The target is the CUB domain of an astacin-like metalloendopeptidase from chicken (Gallus gallus).

Target sequence: CSTIIDAAFGSLKSANYPRNYSDNTNCVWLIRTRSRKISLHFRAFELRTTRGCQGDYVKVYDGSSKYSTVLMDKTCGSQIPTDVVSSSNLMLIEFVTDGADTASGFQATFTSA

Starting antibody Fv, numbered sequentially along each chain: VH: EVQLVQSGAEVKKPGASVKVSCKASGYTFTDYDIHWVRQAPGQGLEWIGYIDPKDGWTTYRRKFQGRVTMTADTSTSTVYMELSSLRSEDTAVYYCARFGDERGRLGFAYWGQGTLVTVSS VL: DVQVTQSPSSLSASVGDRVTITCRSSQSDEQGGIAPIFSWYLHKPGKAPQLLIYEFDTRASGVPDRFSGSGSGTDFTLTISSLQPEDFATYYCQQIDSDTTTFGQGTKVEIK

Predicted starting complex, target first:
């Protein structure tokens, strides 16, 4: 479930959405446009809540690696996150789940800004 | 207000080419892709392809690859769609449409008025 | 290529009727990651298409609340809760993929 997405627009979702995502998941997506900044918009977000979002989370980076600047730190729960905008043509999205119960997951769209 | 204004109707013979223009106003021209969609008489909507006016990048539906060319002129905020080797089945109303809204939502909220292209012998 | 099939192809209805149009994609979205987006348009002869619903279920600006969208997976529905005289038109669903888009074949809604 990890891949590079070479596209100017599209949508991204957790596996099975709107049915529950799987436990023990570690997905990494790199969105790569030709030159434009990337705007990520969550239209649905429901991850199992854990202390400090240390179990299930989505995390978004401004660049191509987990060493890049963090745009959205580990996020879980049911509040839909606000839009996330990169500073360049690269955005990395990390979706991690632990071995416990799961929830419906997320669905997001992205466009070139 | 966002507007897309297209060139007027065209009558062409088989084998000729047609170039339809779409002049954009009311927004920053290079911020949004322009897509082309046509409708032949008695048929549904058919997507042709798009152009990114910022760098001239294009993607065409496979059916049209090799016959369609889209270009953009940023000095006049105008995109062009040229279709070559015309056949009678290319008779249609051709629309330009802007992709995306001001909030980044995906869809065609803004359309040109349409250009009738008639291919007849 | 992706196929998007609408059902029915046409229907006859009276003012006040509830109308349901379905749209089915040939492409599965069960895997995680990249997934298509769906929208709905109204089209009348001599006019440009009008966006009704974008991103599955969001009404475009100025669209009356009698229009609603729903669905998931490969099946999506446009519902008109109480048909009005201005609603007699052809309706198109649209599948938006990462680099392409595809329209359904259309559904003509006619006065009974």
């Amino acid at each position: 479930c990890s891949t590079i997405i070479d596209a100017a627009f599209g949508s991204l979702k957790s596996a099975n959405y709107p049915r529950n995502y799987s436990d023990n998941t570690n997905c990494v997506w790199l969105i790569r446009t030709r030159s434009r900044k990337i705007s990520l918009h969550f239209r649905a977000f429901e991850l199992r809540t854990t202390r400090g979002c240390q179990g299930d989370y989505v995390k978004v980076y401004d660049g191509s690696s987990k060493y890049s600047t963090v745009l959205m730190d580990k996020t879980c729960g049911s509040q839909i996150p606000t839009d996330v905008v990169s500073s360049s043509n690269l955005m990395l999205i990390e979706f991690v789940t632990d071995g416990a119960d799961t929830a419906s997951g997320f669905q997001a769209t992205f466009t070139s800004a | 207000e966002v507007q897309l204004v297209q060139s007027g109707a065209e009558v062409k013979k088989p084998g000729a080419s047609v170039k339809v223009s779409c002049k954009a106003s009311g927004y920053t021209f290079t911020d949004y892709d322009i897509h082309w969609v046509r409708q032949a008489p008695g048929q549904g909507l058919e997507w042709i392809g798009y152009i990114d006016p910022k760098d001239g990048w294009t993607t065409y539906r496979r059916k049209f690859q090799g016959r369609v060319t889209m270009t953009a002129d940023t000095s006049t905020s105008t995109v062009y769609m040229e279709l070559s080797s015309l056949r009678s089945e290319d008779t249609a109303v051709y629309y330009c449409a802007r992709f995306g809204d001001e909030r980044g939502r995906l869809g065609f909220a803004y359309w040109g008025q349409g250009t009738l292209v008639t291919v007849s012998s | 290529d992706v196929q998007v099939t609408q059902s029915p192809s046409s229907l006859s209805a009276s003012v006040g009727d509830r109308v349901t149009i379905t749209c089915r994609s040939s492409q599965s979205d069960e895997q995680g990651g990249i997934a298509p987006i769906f929208s709905w348009y109204l089209h009348k002869p001599g006019k440009a298409p009008q966006l009704l619903i974008y991103e599955f279920d969001t009404r475009a600006s100025g669209v009356p609340d009698r229009f609603s969208g729903s669905g998931s997976g490969t099946d999506f529905t446009l519902t008109i809760s109480s048909l009005q005289p201005e609603d007699f038109a052809t309706y198109y669903c649209q599948q938006i993929d990462s680099d392409t888009t595809t329209f359904g074949q259309g559904t003509k809604v006619e006065i009974k």

Structures and outcomes are computed, not measured: each change is judged by how a structure prediction model rates the interface.

## Candidate 1: light-chain 55 and 57

Changing light-chain Glu55 to Tyr and Asp57 to Gln gives a predicted loss against the starting baseline. Both CDR-L2 residues originally hold target Arg43, through a backbone hydrogen bond and a salt bridge respectively. Tyr55 instead rests against target Arg43 and Thr109, while Gln57 finds no steady partner. Removing two acids beside an arginine probably explains the cost.

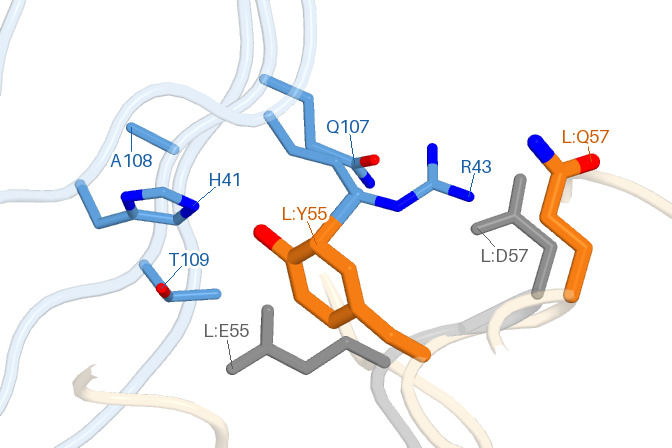
Light-chain Glu55 to Tyr and Asp57 to Gln, with old side chains gray, new ones orange, and target residues including Arg43 and Thr109 blue. Dashes in these pictures mark polar contacts in a single prediction; the description keeps to bonds found in a majority of the models.

## Candidate 2: light-chain 33

Light-chain Gly33 to Phe leaves predicted affinity about level, and the baseline stands. This CDR-L1 position keeps its backbone hydrogen bond with target Lys13, and the ring reaches target Cys1, Thr3 and Trp29. There is evidently room for a large side chain, though the added contacts bring no clear benefit.

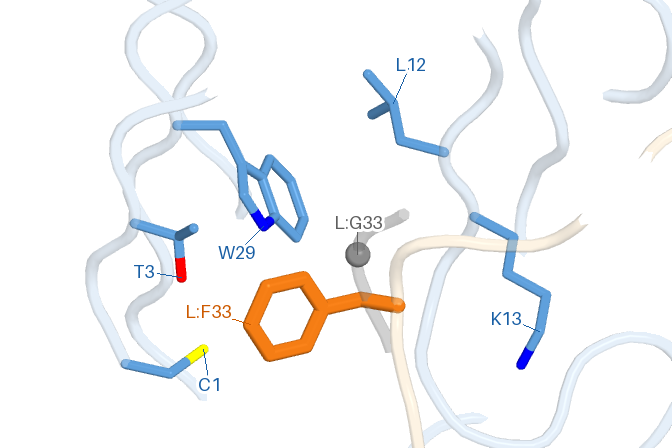
Light-chain Gly33 to Phe, with target Cys1, Thr3, Lys13 and Trp29.

## Candidate 3: heavy-chain 30, light-chain 99

Heavy-chain Thr30 to Trp with light-chain Asp99 to Phe is predicted to be harmless, but is not kept. Trp30 in CDR-H1 preserves a backbone hydrogen bond to target Arg36, which needs no particular side chain. Position 99 in CDR-L3 goes from grazing target Phe9 to grazing Asp6, so neither ring finds much to cover.

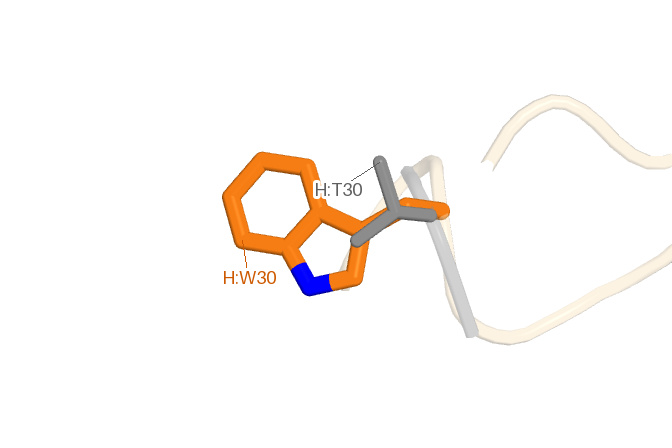
Heavy-chain Thr30 to Trp, with no target residue near enough to draw.

## Candidate 4: light-chain 33 and 35

Light-chain Gly33 to Tyr and Ala35 to Asn together make little predicted difference and are dropped. Tyr33 keeps the backbone bond with target Lys13 and adds contact with target Cys1, Ala15, Cys27 and Trp29. Asn35 still lies against Lys13 but loses alanine's backbone-to-backbone pairing with target Ser11. These effects may cancel.

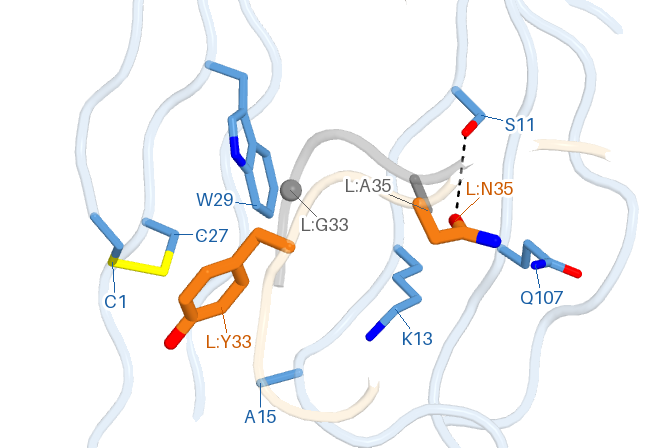
Light-chain Gly33 to Tyr and Ala35 to Asn, with target Cys1, Ser11, Lys13 and Trp29.

## Candidate 5: heavy-chain 105, light-chain 98

With heavy-chain Arg105 to Gln and light-chain Ser98 to Gly, predicted affinity is essentially unchanged, so the baseline stays. Arg105 in CDR-H3 leans on and hydrogen-bonds to target His41, whereas glutamine makes no steady contact. Position 98 only brushes target Ala7 and Phe9 either way. The His41 contact therefore looks dispensable.

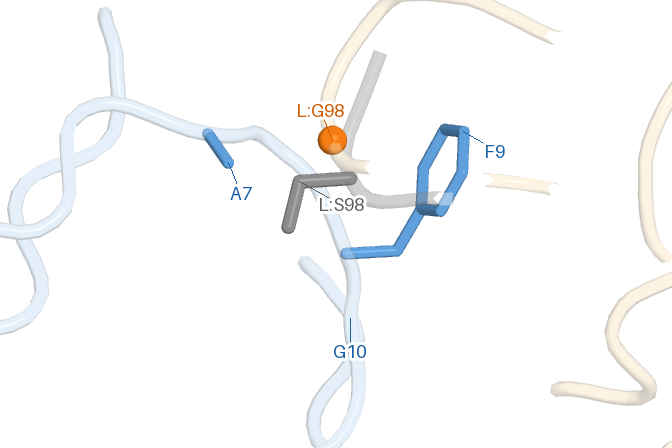
Light-chain Ser98 to Gly, with target Ala7, Phe9 and Gly10.

## Candidate 6: heavy-chain 54

Heavy-chain Lys54 to Glu is predicted to be neutral and is not adopted. This CDR-H2 lysine puts a positive charge beside target Arg36, and glutamate turns that pairing into a salt bridge. The chemistry looks better, and the contacts do not clearly explain the flat result.

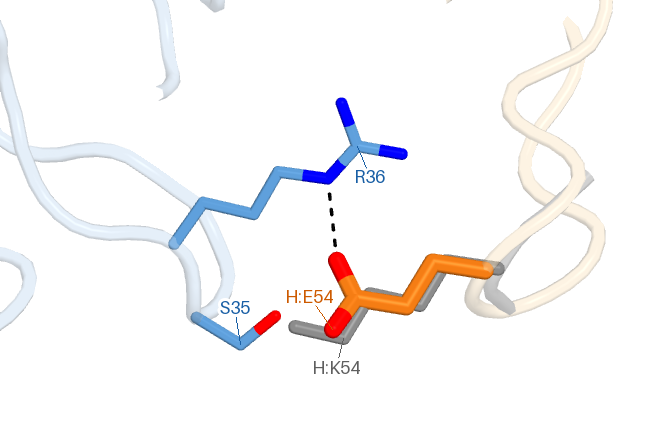
Heavy-chain Lys54 to Glu, with target Ser35 and Arg36.

## Candidate 7: heavy-chain 31, light-chain 33

Heavy-chain Asp31 to Pro with light-chain Gly33 to Ala is predicted to be harmful and is discarded. Pro31 gains a backbone hydrogen bond to target Arg36, which aspartate only skims. Ala33 touches target Thr3 but loses glycine's backbone bond with target Lys13. That loss is a plausible cause, although the proline could also contribute.

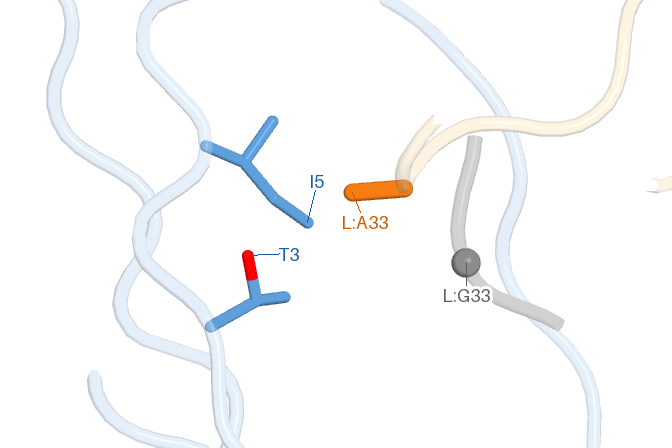
Light-chain Gly33 to Ala, with target Thr3 and Ile5 and the old binder overlaid on the new pose.

## Candidate 8: light-chain 55

Light-chain Glu55 to Trp lowers predicted affinity, leaving the baseline in place. Tryptophan retains the backbone bond to target Arg43 and spreads over target His41, Arg43 and Thr109, while heavy-chain Arg105 loses hold of His41. Since candidate 5 tolerates losing that contact, the likelier problem is added bulk or the missing negative charge, both shared with candidate 1.

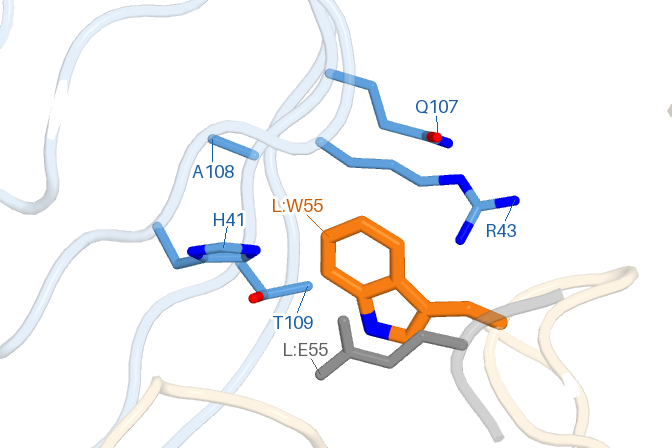
Light-chain Glu55 to Trp, with target His41, Arg43 and Thr109.

## Candidate 9: heavy-chain 106, light-chain 32

Heavy-chain Leu106 to Trp and light-chain Gly32 to Lys produce a large predicted loss, and neither is kept. In the baseline, Leu106 sits against target Thr109 and Thr111, and Gly32 passes close to target Lys13. The new complex cannot be placed reliably, so its contacts are unknown. Crowding by tryptophan and repulsion between the lysines are both possible.

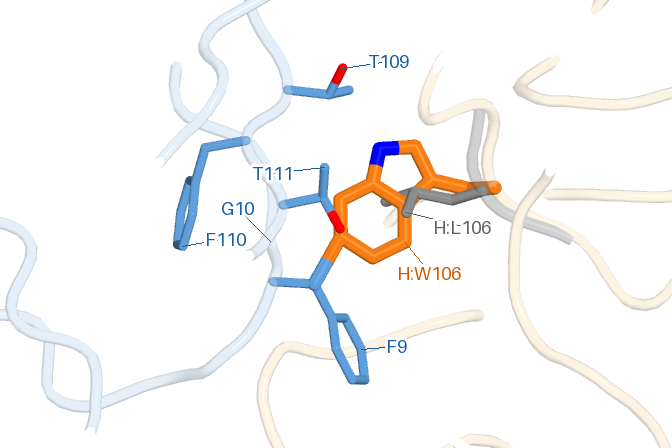
Heavy-chain Leu106 to Trp, with target Phe9, Thr109 and Thr111.

## Candidate 10: heavy-chain 33

Heavy-chain Asp33 to Leu produces a large predicted gain and becomes the baseline. The CDR-H1 aspartate hardly reaches target Phe9, whereas leucine packs against the ring, and heavy-chain His35 joins it. Replacing a charge beside an aromatic ring with a hydrophobic side chain probably lets this patch be buried at much lower cost.

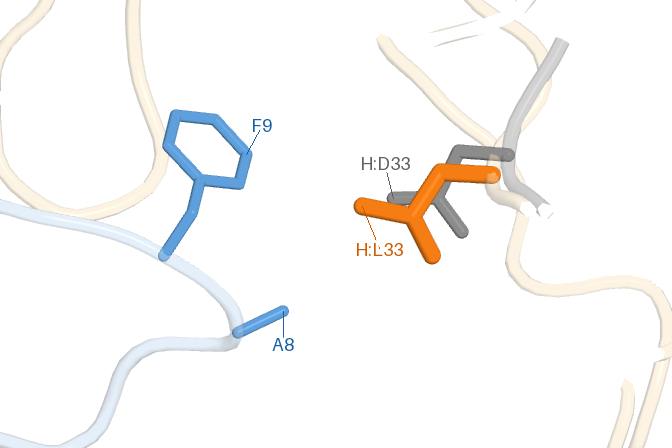
Heavy-chain Asp33 to Leu, with target Ala8 and Phe9.

## Candidate 11: light-chain 33 and 35

Light-chain Gly33 to Leu with Ala35 to Gly is predicted to be helpful, and both enter the baseline. Leu33 keeps the backbone bond with target Lys13, covers target Cys1, Ser2, Thr3 and Trp29, and adds a backbone hydrogen bond to Trp29. Gly35 gives up alanine's contact with Lys13 and its backbone pairing with target Ser11, but still hydrogen-bonds to that serine.

Light-chain Glu30 and Gly32 also gain backbone bonds to the target, suggesting a better-seated loop. Neither change can take sole credit, and packing alone is an unlikely explanation, since Phe and Tyr reach the same patch without a predicted gain.

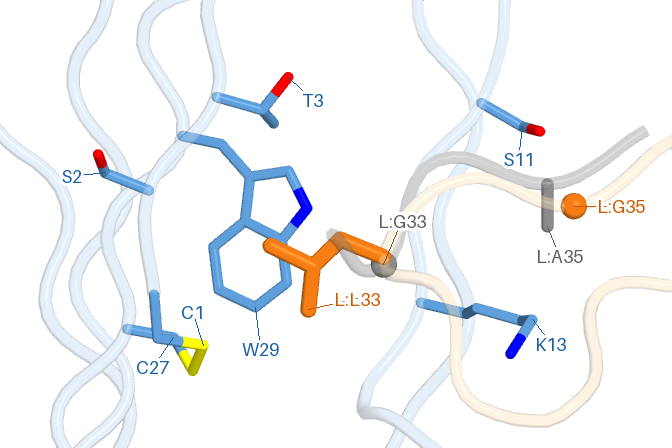
Light-chain Gly33 to Leu and Ala35 to Gly, with target Cys1, Thr3, Ser11, Lys13 and Trp29.

## Candidate 12: heavy-chain 103, light-chain 34

After heavy-chain Arg103 to Pro and light-chain Ile34 to Thr, predicted affinity is higher, and the pair is carried forward. Pro103, like the arginine, only brushes the target around Asp83, and Thr34 retains isoleucine's contact with target Ile5. The new interactions lie elsewhere in CDR-H3: heavy-chain Gly104 makes backbone hydrogen bonds to target Thr109 and Thr111, and heavy-chain Phe99 reaches Thr111. Proline may shape the loop to suit this strand, though its effect is not isolated.

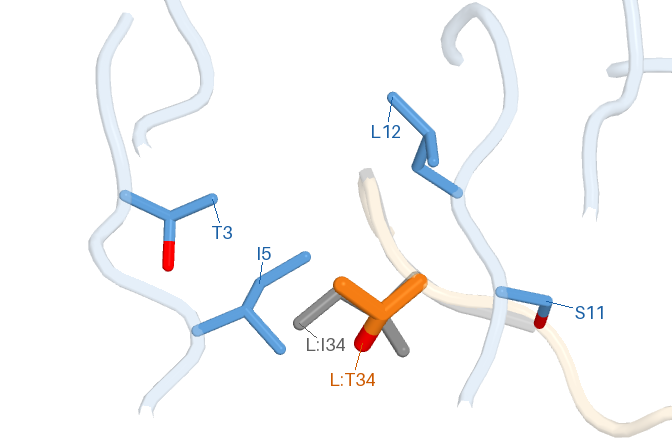
Light-chain Ile34 to Thr, with target Thr3, Ile5 and Ser11.

## Candidate 13: heavy-chain 54

Heavy-chain Lys54 to Gln brings neither a predicted gain nor a loss, and lysine stays. Glutamine remains against target Arg36 and adds a hydrogen bond to target Ser35. Together with candidate 6, this suggests that charge matters little here.

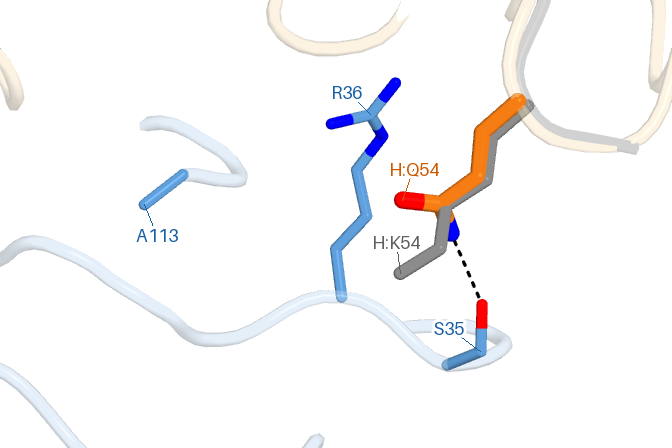
Heavy-chain Lys54 to Gln, with target Ser35, Arg36 and Ala113.

## Candidate 14: heavy-chain 57, light-chain 99

Heavy-chain Trp57 to Tyr with light-chain Asp99 to Asn is predicted to be harmless, and the baseline holds. Either ring lies against target Arg34. In this baseline, Asp99 touches target Ala7 and hydrogen-bonds to the backbone of target Ala8 and Phe9. Asparagine does the same, as none of these contacts requires a charge.

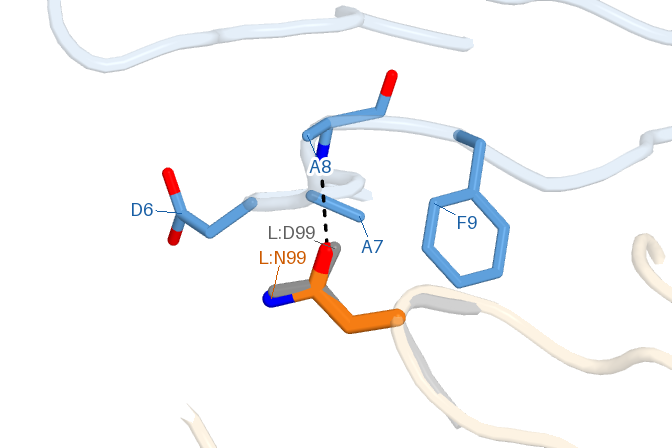
Light-chain Asp99 to Asn, with target Ala7, Ala8 and Phe9.

## The resulting design

Candidate 12 is the best overall, with a large predicted gain over the start and a confidently modelled interface. It carries heavy-chain Asp33 to Leu and Arg103 to Pro, plus light-chain Gly33 to Leu, Ile34 to Thr and Ala35 to Gly.

Final sequence: VH: EVQLVQSGAEVKKPGASVKVSCKASGYTFTDYLIHWVRQAPGQGLEWIGYIDPKDGWTTYRRKFQGRVTMTADTSTSTVYMELSSLRSEDTAVYYCARFGDEPGRLGFAYWGQGTLVTVSS VL: DVQVTQSPSSLSASVGDRVTITCRSSQSDEQGLTGPIFSWYLHKPGKAPQLLIYEFDTRASGVPDRFSGSGSGTDFTLTISSLQPEDFATYYCQQIDSDTTTFGQGTKVEIK

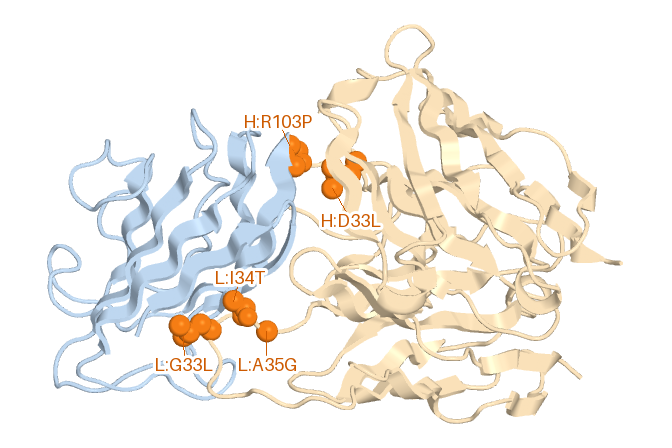
The whole final complex, with the target pale blue, the binder pale orange and side chains that differ from the start as orange spheres.

## What this target wants

Most clearly, the predictions favor a hydrophobic surround for target Phe9, with leucine rather than aspartate at heavy-chain 33, alongside heavy-chain His35, Tyr50 and Phe99 and light-chain Ile96.

They also favor loops that hydrogen-bond to the target's strands through their backbones. Light-chain Leu33 with Gly35 suits target Ser11, Lys13 and Trp29. Heavy-chain Gly104 meets target Thr109 and Thr111 once heavy-chain Pro103 and light-chain Thr34 are present. Acids are preferred at light-chain 55 and 57, beside target Arg43, whereas heavy-chain 54 accepts Lys, Glu or Gln.

The predictions argue against aromatics at light-chain 55 and, less certainly because the changes come in pairs, against Trp at heavy-chain 106, Lys at light-chain 32, and losing the backbone bond between light-chain 33 and target Lys13.